User: A tryptophan juts from a loop at the binding site of my target, a DUF5348 domain-containing protein from Clostridium. How does my 91-residue minibinder meet it?

Target: MSKNIGTLGYNYDNDRIGILNDMDLWQDDGLHCGETLEVFINDEWKIDRLEMTWDKVWYLVVSGLKGNQLEGIKIRR

Starting binder: SLLERFRGREPEEAVRRVVREYPDEAEEFLERVRREYEEGGLTLHDAARRVIAESESPRVRDVGEFLLHVYRYEGNLSFSDIPEILEEERQ

Predicted structure:
């Protein structure tokens, strides 16, 4: 079984984090709070969850990466 | 439910009408969500779900489910926008 690999990107049209494919097209143009995905960090795939702070900053719960640190992170789901 | 009543409506307009109609319930929901978020170590999503699940008021649950849906699925509104909207509608 294979999961779809993409990268996180900020979608300025809706102010949400989305998933870009390898052609820089939106695979998903806006993720929802609570979305579970695997992130590739330090040569490992790790389960994480995307959330938003009270002040509209997107972040990953487990890794702690936030805001512009999310841009370009490789994910699969 | 408020979700059914406002299905298809523009999210900010729907939120303004809900908080105008049920300001006390909206305020209670938001205060409890913020407390769980800041003091309980929960994400906003999990805090909102807990407040809805633990509320004894059917109206607070209805308002809460509506606001959580907007937060999750509709546009770029967040819980931090709703206190400003609530203050505007009370003025």
């Amino acid at each position: 079984m294979s999961k779809n690999i993409g990268t996180l990107g900020y979608n300025y049209d809706n102010d949400r984090i989305g998933i870009l494919n390898d052609m820089d097209l939106w695979q998903d143009d806006g993720l929802h709070c609570g979305e579970t995905l695997e992130v590739f960090i330090n040569d490992e795939w790790k389960i994480d969850r995307l959330e938003m702070t009270w002040d509209k900053v997107w972040y990953l719960v487990v890794s702690g990466l936030k805001g512009n640190q999310l841009e370009g992170i490789k994910i699969r789901r | 439910s408020l979700l059914e009543r406002f299905r298809g409506r523009e999210p900010e307009e729907a939120v303004r009408r809900v908080v105008r109609e049920y300001p006390d319930e909206a305020e209670e929901f938001l205060e409890r969500v913020r407390r769980e978020y800041e003091e309980g170590g929960l994400t906003l999503h999990d805090a909102a779900r807990r407040v809805i699940a633990e509320s004894e008021s059917p109206r607070v649950r209805d308002v809460g489910e509506f606001l959580l849906h907007v937060y999750r699925y509709e546009g770029n509104l967040s819980f931090s926008d709703i206190p400003e909207i609530l203050e505007e509608e009370r003025q």

Reply: That is the target's Trp54, and the binder surrounds it with Arg34, Tyr37, Leu44, Phe79 and Ser80. All structures and outcomes here are computed predictions about the interface, not measurements. Each round makes substitutions in the baseline, the best binder so far.

User: What happens with tyrosine 37 to valine, tyrosine 71 to phenylalanine and glycine 75 to histidine?

Reply: Tyr37 rests on the target's Thr53 and Trp54. Tyr71 touches target Cys33 and hydrogen-bonds to the Met52 backbone, while the backbones of Tyr71 and Gly75 bond to target Arg16. The round is predicted to diminish binding. No reliable bound arrangement emerges, though losing the Tyr71 hydroxyl may contribute.

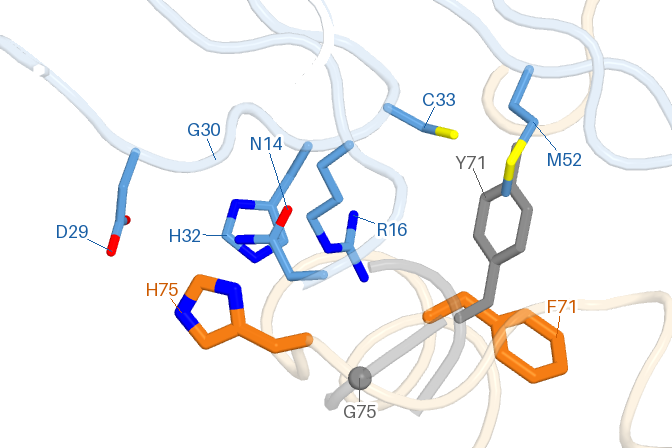
Glycine 75 to histidine and tyrosine 71 to phenylalanine, with old side chains gray, new ones orange, and target residues including Arg16, Cys33 and Met52 blue. Here and below, any dashes link polar atoms that lie close in one sampled model; the text counts only contacts that most of the models share.

User: And arginine 34 to leucine, threonine 43 to isoleucine and arginine 72 to lysine?

Reply: Arg34 lies against target Trp54, Thr43 meets target Glu51, and Arg72 hydrogen-bonds with target His32 and Cys33. Together these substitutions are predicted to diminish binding. The binder's placement is uncertain, so contacts cannot explain why.

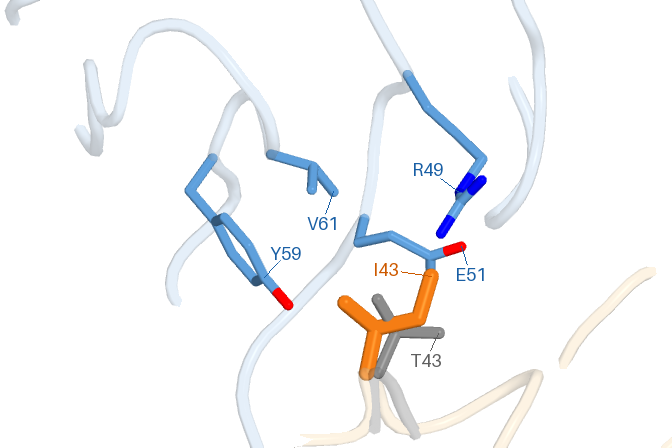
Threonine 43 to isoleucine, near target Arg49, Glu51 and Val61.

User: What about threonine 43 to leucine with leucine 44 to threonine?

Reply: Thr43 touches target Glu51, and Leu44 covers target Thr53 and Trp54. Predicted binding diminishes, with no dependable complex. A smaller, more polar residue at 44 may cover the tryptophan less well.

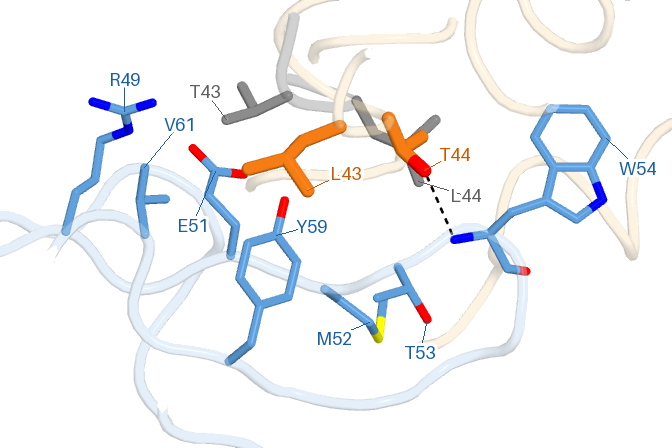
Leucine 44 to threonine and threonine 43 to leucine, beside target Glu51, Thr53 and Trp54.

User: How about tyrosine 37 to leucine, phenylalanine 79 to isoleucine and aspartate 81 to isoleucine?

Reply: Both rings contact target Trp54, and Asp81 forms a salt bridge with target Lys56. This set is predicted to diminish binding. Its contacts are unresolved, but removing aromatic surface and a charge pair could each be costly.

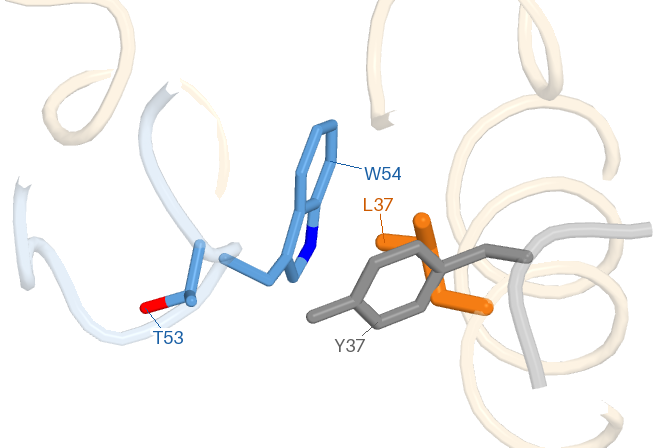
Tyrosine 37 to leucine, with target Thr53 and Trp54.

User: Arginine 34 to lysine, threonine 43 to valine and serine 80 to phenylalanine?

Reply: Arg34 and Ser80 flank target Trp54, with Ser80 bonding to its backbone, and Thr43 adjoins target Glu51. The prediction is diminished binding, without a trustworthy placement. Phenylalanine might crowd the tryptophan's loop, though its effect isn't isolated.

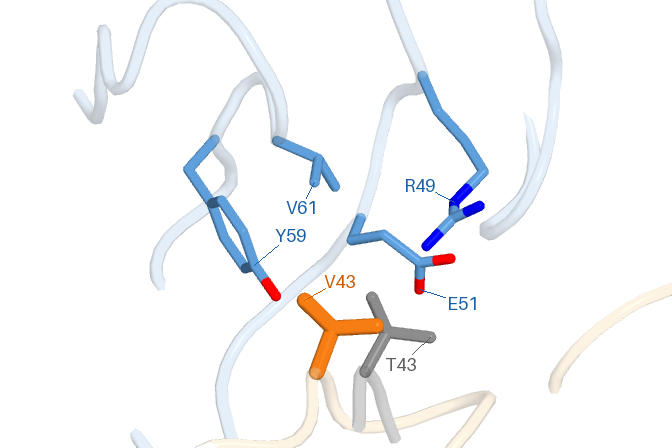
Threonine 43 to valine, near target Arg49, Glu51 and Val61.

User: What of serine 1 to asparagine, leucine 77 to phenylalanine and proline 83 to histidine?

Reply: Ser1 and Leu77 have no consistent target contact, and Pro83 only grazes target Trp54. The combination is predicted to boost binding, and all three enter the baseline. Phe77 brushes target Met52 and Lys56, while Asn1 and His83 make no lasting contact. Elsewhere, binder Leu30 now meets Trp54, and Ser80 gains a backbone-to-backbone hydrogen bond with it. The benefit may therefore be indirect, from better seating around the tryptophan.

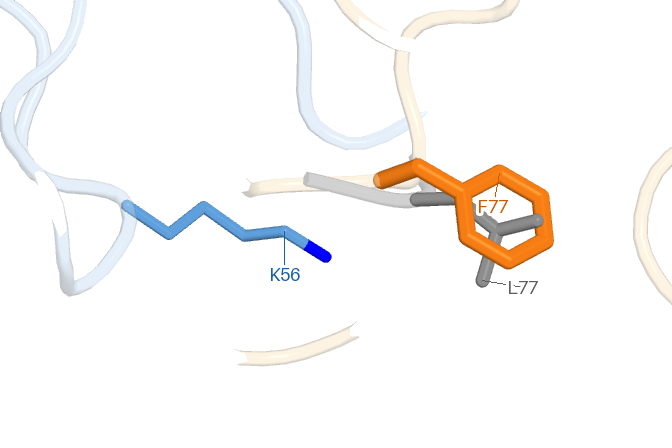
Leucine 77 to phenylalanine, beside target Lys56.

User: And glutamate 10 to aspartate, tyrosine 37 to phenylalanine and phenylalanine 79 to tyrosine?

Reply: Glu10 has no regular target partner, Tyr37 now only skims target Thr53 and Trp54, and Phe79 leans on Trp54. Binding is predicted to diminish, so the baseline stays. Phe37 settles against Thr53, Tyr79 keeps the tryptophan contact, and Asp10 remains unengaged. These contacts don't explain the loss.

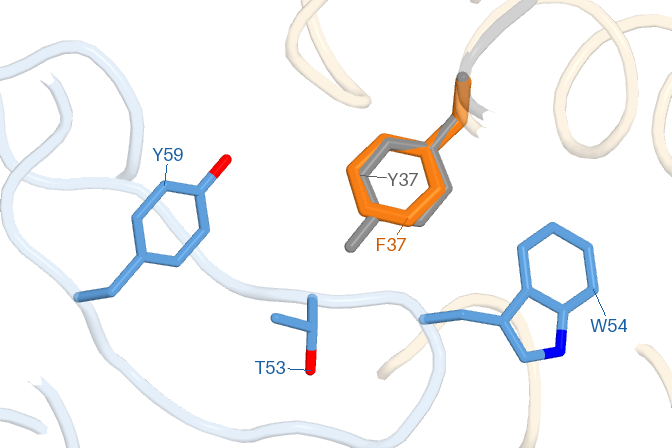
Tyrosine 37 to phenylalanine, with target Thr53, Trp54 and Tyr59.

User: What about arginine 34 to methionine, tyrosine 73 to leucine and serine 78 to aspartate?

Reply: The originals touch the target's Trp54, His32 and Lys56, respectively. This round is predicted to diminish binding sharply, leaving no credible bound model. Aspartate could in principle pair with Lys56, but any such benefit seems outweighed, perhaps by losing the ring against His32.

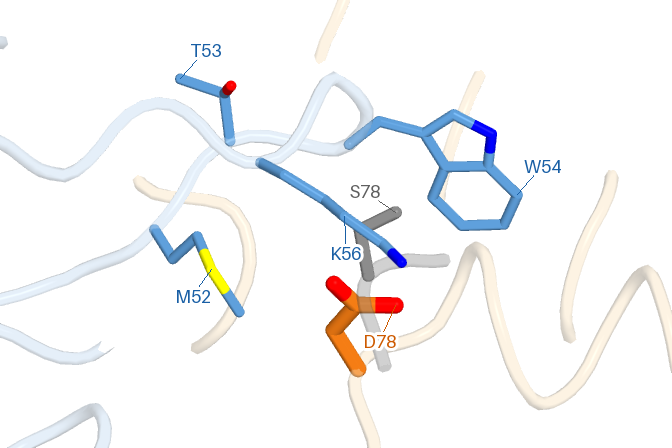
Serine 78 to aspartate, near target Trp54 and Lys56.

User: Leucine 30 to serine, aspartate 46 to glutamine and tyrosine 71 to methionine?

Reply: Leu30 contacts target Trp54, Asp46 pairs with target Arg49, and Tyr71 sits against target Cys33 and Met52, bonding to the latter's backbone. Predicted binding diminishes greatly. The new geometry is uncertain, but giving up nonpolar cover, a salt bridge and a hydrogen-bonding group together is a plausible cause.

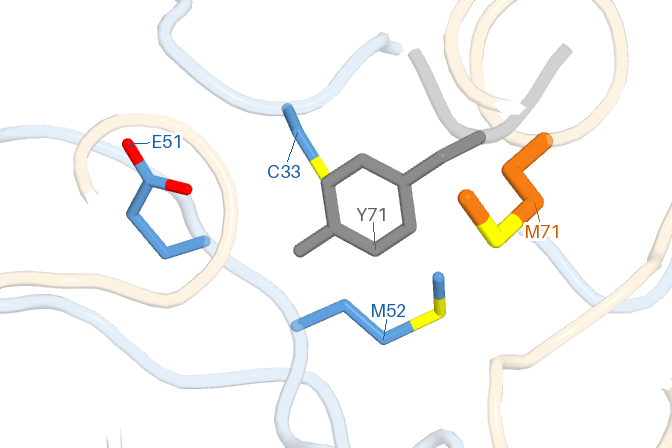
Tyrosine 71 to methionine, among target Cys33, Glu51 and Met52.

User: How do arginine 34 to valine, glutamate 74 to tryptophan and asparagine 76 to aspartate fare?

Reply: Arg34 rests on target Trp54, Glu74 grazes target Arg16, and the Asn76 backbone bonds to target Lys56. They are predicted to diminish binding. Val34 still reaches Trp54, now joined by binder His83, but Trp74 finds no stable partner. Asp76 presses against target Asp15, so repulsion between negative charges may be responsible.

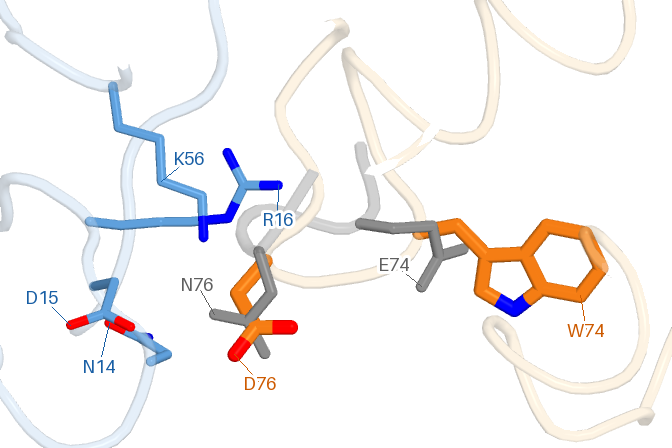
Asparagine 76 to aspartate and glutamate 74 to tryptophan, near target Asp15, Arg16 and Lys56.

User: And tyrosine 37 to phenylalanine, phenylalanine 77 to leucine and phenylalanine 79 to tyrosine?

Reply: Tyr37 skims target Thr53 and Trp54, Phe77 brushes target Met52 and Lys56, and Phe79 lies on Trp54. This set is predicted to boost binding greatly and becomes the baseline. Phe37 fits against both Thr53 and Trp54, Tyr79 stays on the tryptophan, and Leu77 lightly touches Lys56. Binder Tyr71 gains a hydrogen bond to target Glu51, and Arg72 now bonds to the target's Cys33 backbone through its own backbone instead of its side chain.

The same substitutions at 37 and 79 lost out alongside Asp10 and Phe77. Their value apparently depends on context, through restoring Leu77, keeping Glu10, or both.

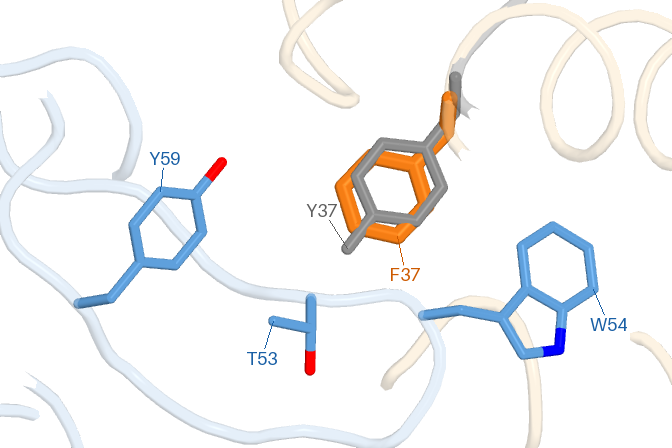
Tyrosine 37 to phenylalanine, beside target Thr53, Trp54 and Tyr59.

User: What about arginine 34 to leucine, arginine 72 to lysine and tyrosine 73 to phenylalanine?

Reply: Arg34 meets target Trp54, and Arg72 has that backbone bond. Tyr73 lies against target His32 while its backbone bonds to target Arg16. Binding is predicted to diminish steeply, and the binder cannot be placed reliably. Lysine and phenylalanine are conservative replacements that could keep the backbone bonds, so the cause is unclear.

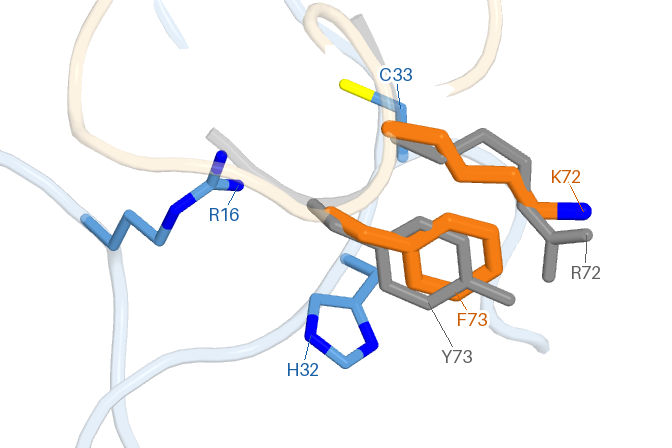
Arginine 72 to lysine and tyrosine 73 to phenylalanine, with target Arg16, His32 and Cys33.

User: Leucine 30 to phenylalanine, tyrosine 71 to tryptophan and glutamate 74 to arginine?

Reply: Leu30 touches target Trp54, Tyr71 hydrogen-bonds to target Glu51 and Met52, and Glu74 just reaches target Arg16. These are predicted to diminish binding severely. With no convincing complex, crowding by larger rings and repulsion between arginines are only possibilities.

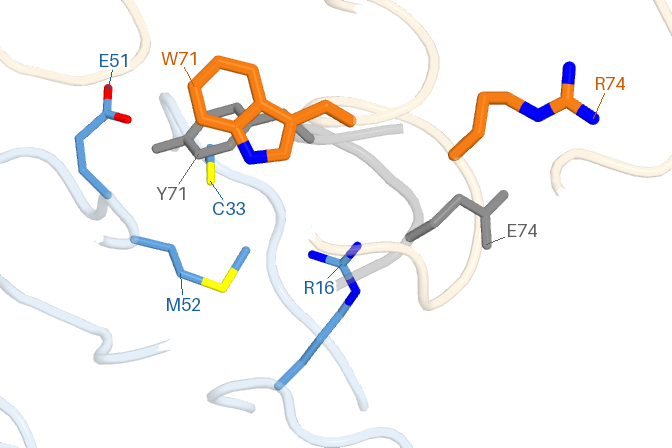
Tyrosine 71 to tryptophan and glutamate 74 to arginine, near target Arg16, Glu51 and Met52.

User: How about arginine 34 to tyrosine, tyrosine 73 to threonine and asparagine 76 to methionine?

Reply: Arg34 contacts target Trp54, Tyr73 engages target His32 and Arg16, and the Asn76 backbone bonds to target Lys56. Much diminished binding is predicted, with the arrangement unresolved. Short, branched threonine may be a poor stand-in for a ring on this helix.

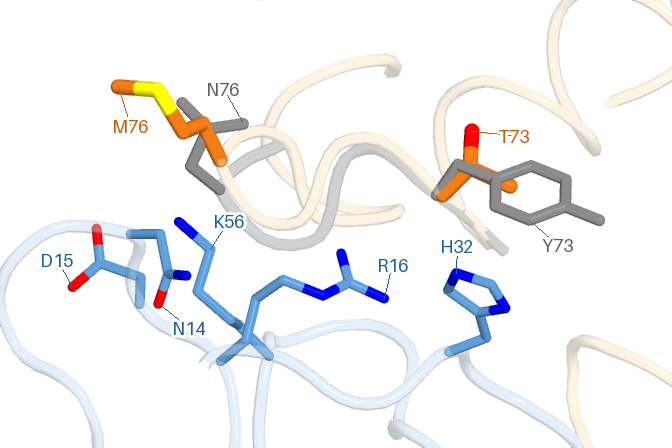
Asparagine 76 to methionine and tyrosine 73 to threonine, overlaid on the baseline's pose near target Asp15, Arg16, His32 and Lys56.

User: And threonine 43 to aspartate, tyrosine 73 to lysine and serine 80 to asparagine?

Reply: Thr43 sits against target Glu51 and Val61, Tyr73 against target His32, and Ser80 against target Trp54 and Asp55. The round is predicted to diminish binding substantially. Asp43 gains a salt bridge with target Arg49 but lies near negatively charged Glu51. Lys73 bonds to His32 through its backbone, and Asn80 hydrogen-bonds to Trp54 and Asp55. Meanwhile, binder Phe37 leaves Trp54 and Arg72 loses its bond to target Cys33. Repulsion and lost packing probably outweigh the added polar contacts.

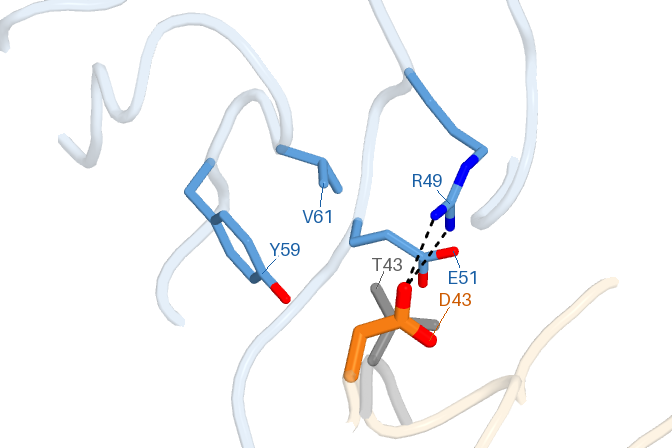
Threonine 43 to aspartate, near target Arg49, Glu51 and Val61.

User: What of arginine 34 to phenylalanine, tyrosine 71 to phenylalanine and tyrosine 73 to tryptophan?

Reply: Arg34 borders target Trp54, Tyr71 bonds to target Glu51 and Met52, and Tyr73 covers target His32. Predicted binding diminishes heavily, and no firm placement results. Every replacement tried at 71 lacks the tyrosine hydroxyl, which suggests it matters, although none comes alone.

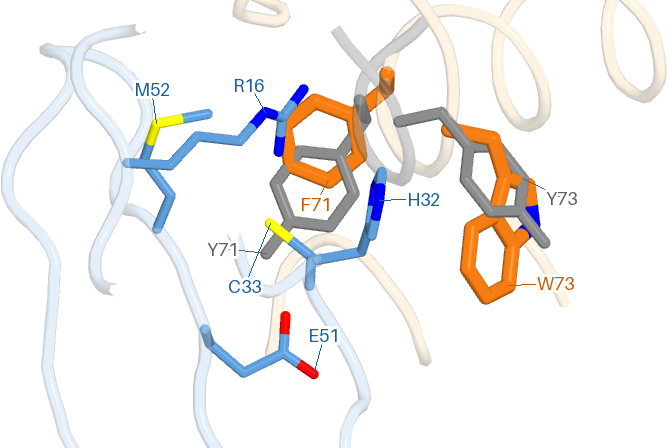
Tyrosine 71 to phenylalanine and tyrosine 73 to tryptophan, with target His32, Glu51 and Met52.

User: Arginine 72 to glutamate with serine 80 to glycine?

Reply: Arg72 and Ser80 bond backbone to backbone with target Cys33 and Trp54, respectively. Ser80 also offers its hydroxyl to the Trp54 backbone and touches target Asp55. The pair is predicted to boost binding and joins the baseline. Glu72 and Gly80 keep the backbone-to-backbone bonds, which need no particular side chain. Binder Thr43 gains hydrogen bonds to target Arg49 and Glu51, and binder His45 meets target Gly34, although Phe37 slips off Trp54. A small shift in seating may explain the gain, but neither substitution can claim it alone.

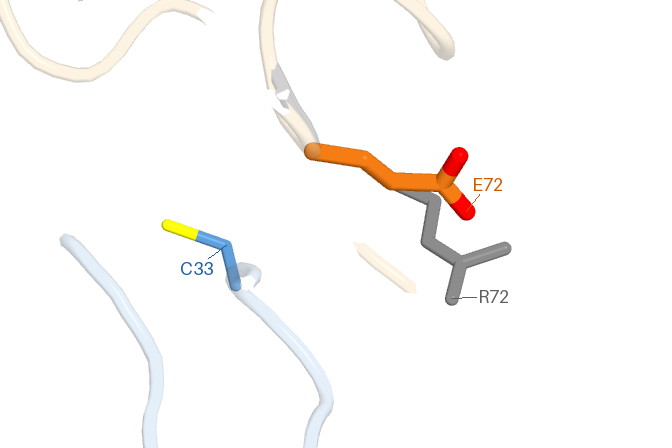
Arginine 72 to glutamate, beside target Cys33.

User: Which design comes out best, and what does this target want?

Reply: The current baseline does, and it is predicted to boost binding greatly over the start, with a confidently modelled interface. It carries Asn1, Phe37, Glu72, Tyr79, Gly80 and His83.

Final binder: NLLERFRGREPEEAVRRVVREYPDEAEEFLERVRREFEEGGLTLHDAARRVIAESESPRVRDVGEFLLHVYEYEGNLSYGDIHEILEEERQ

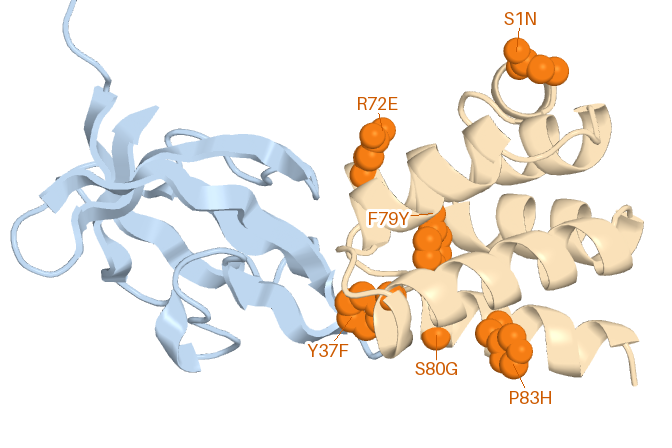
The whole final complex, with the target pale blue, the binder pale orange and side chains that differ from the start as orange spheres.

The predictions favor enclosing target Trp54 with aliphatic and aromatic surface, here from binder Leu30, Arg34, Leu44, Tyr79 and His83, with Phe37 on neighboring target Thr53. They favor tyrosine at 71, bonding to target Glu51 and Met52, and tyrosine at 73 against target His32. Acidic residues at 46 and 81 complement target Arg49 and Lys56, while neutral, polar Thr43 bonds to both Arg49 and Glu51. Binder positions 72 and 80 contribute through their backbones, with glutamate and glycine the preferred pairing.

They disfavor negative charge at 43 or 76, beside target Glu51 and Asp15, and combinations that replace Arg34, Tyr71 or Tyr73. Because the substitutions always come in groups, each of these preferences remains an inference.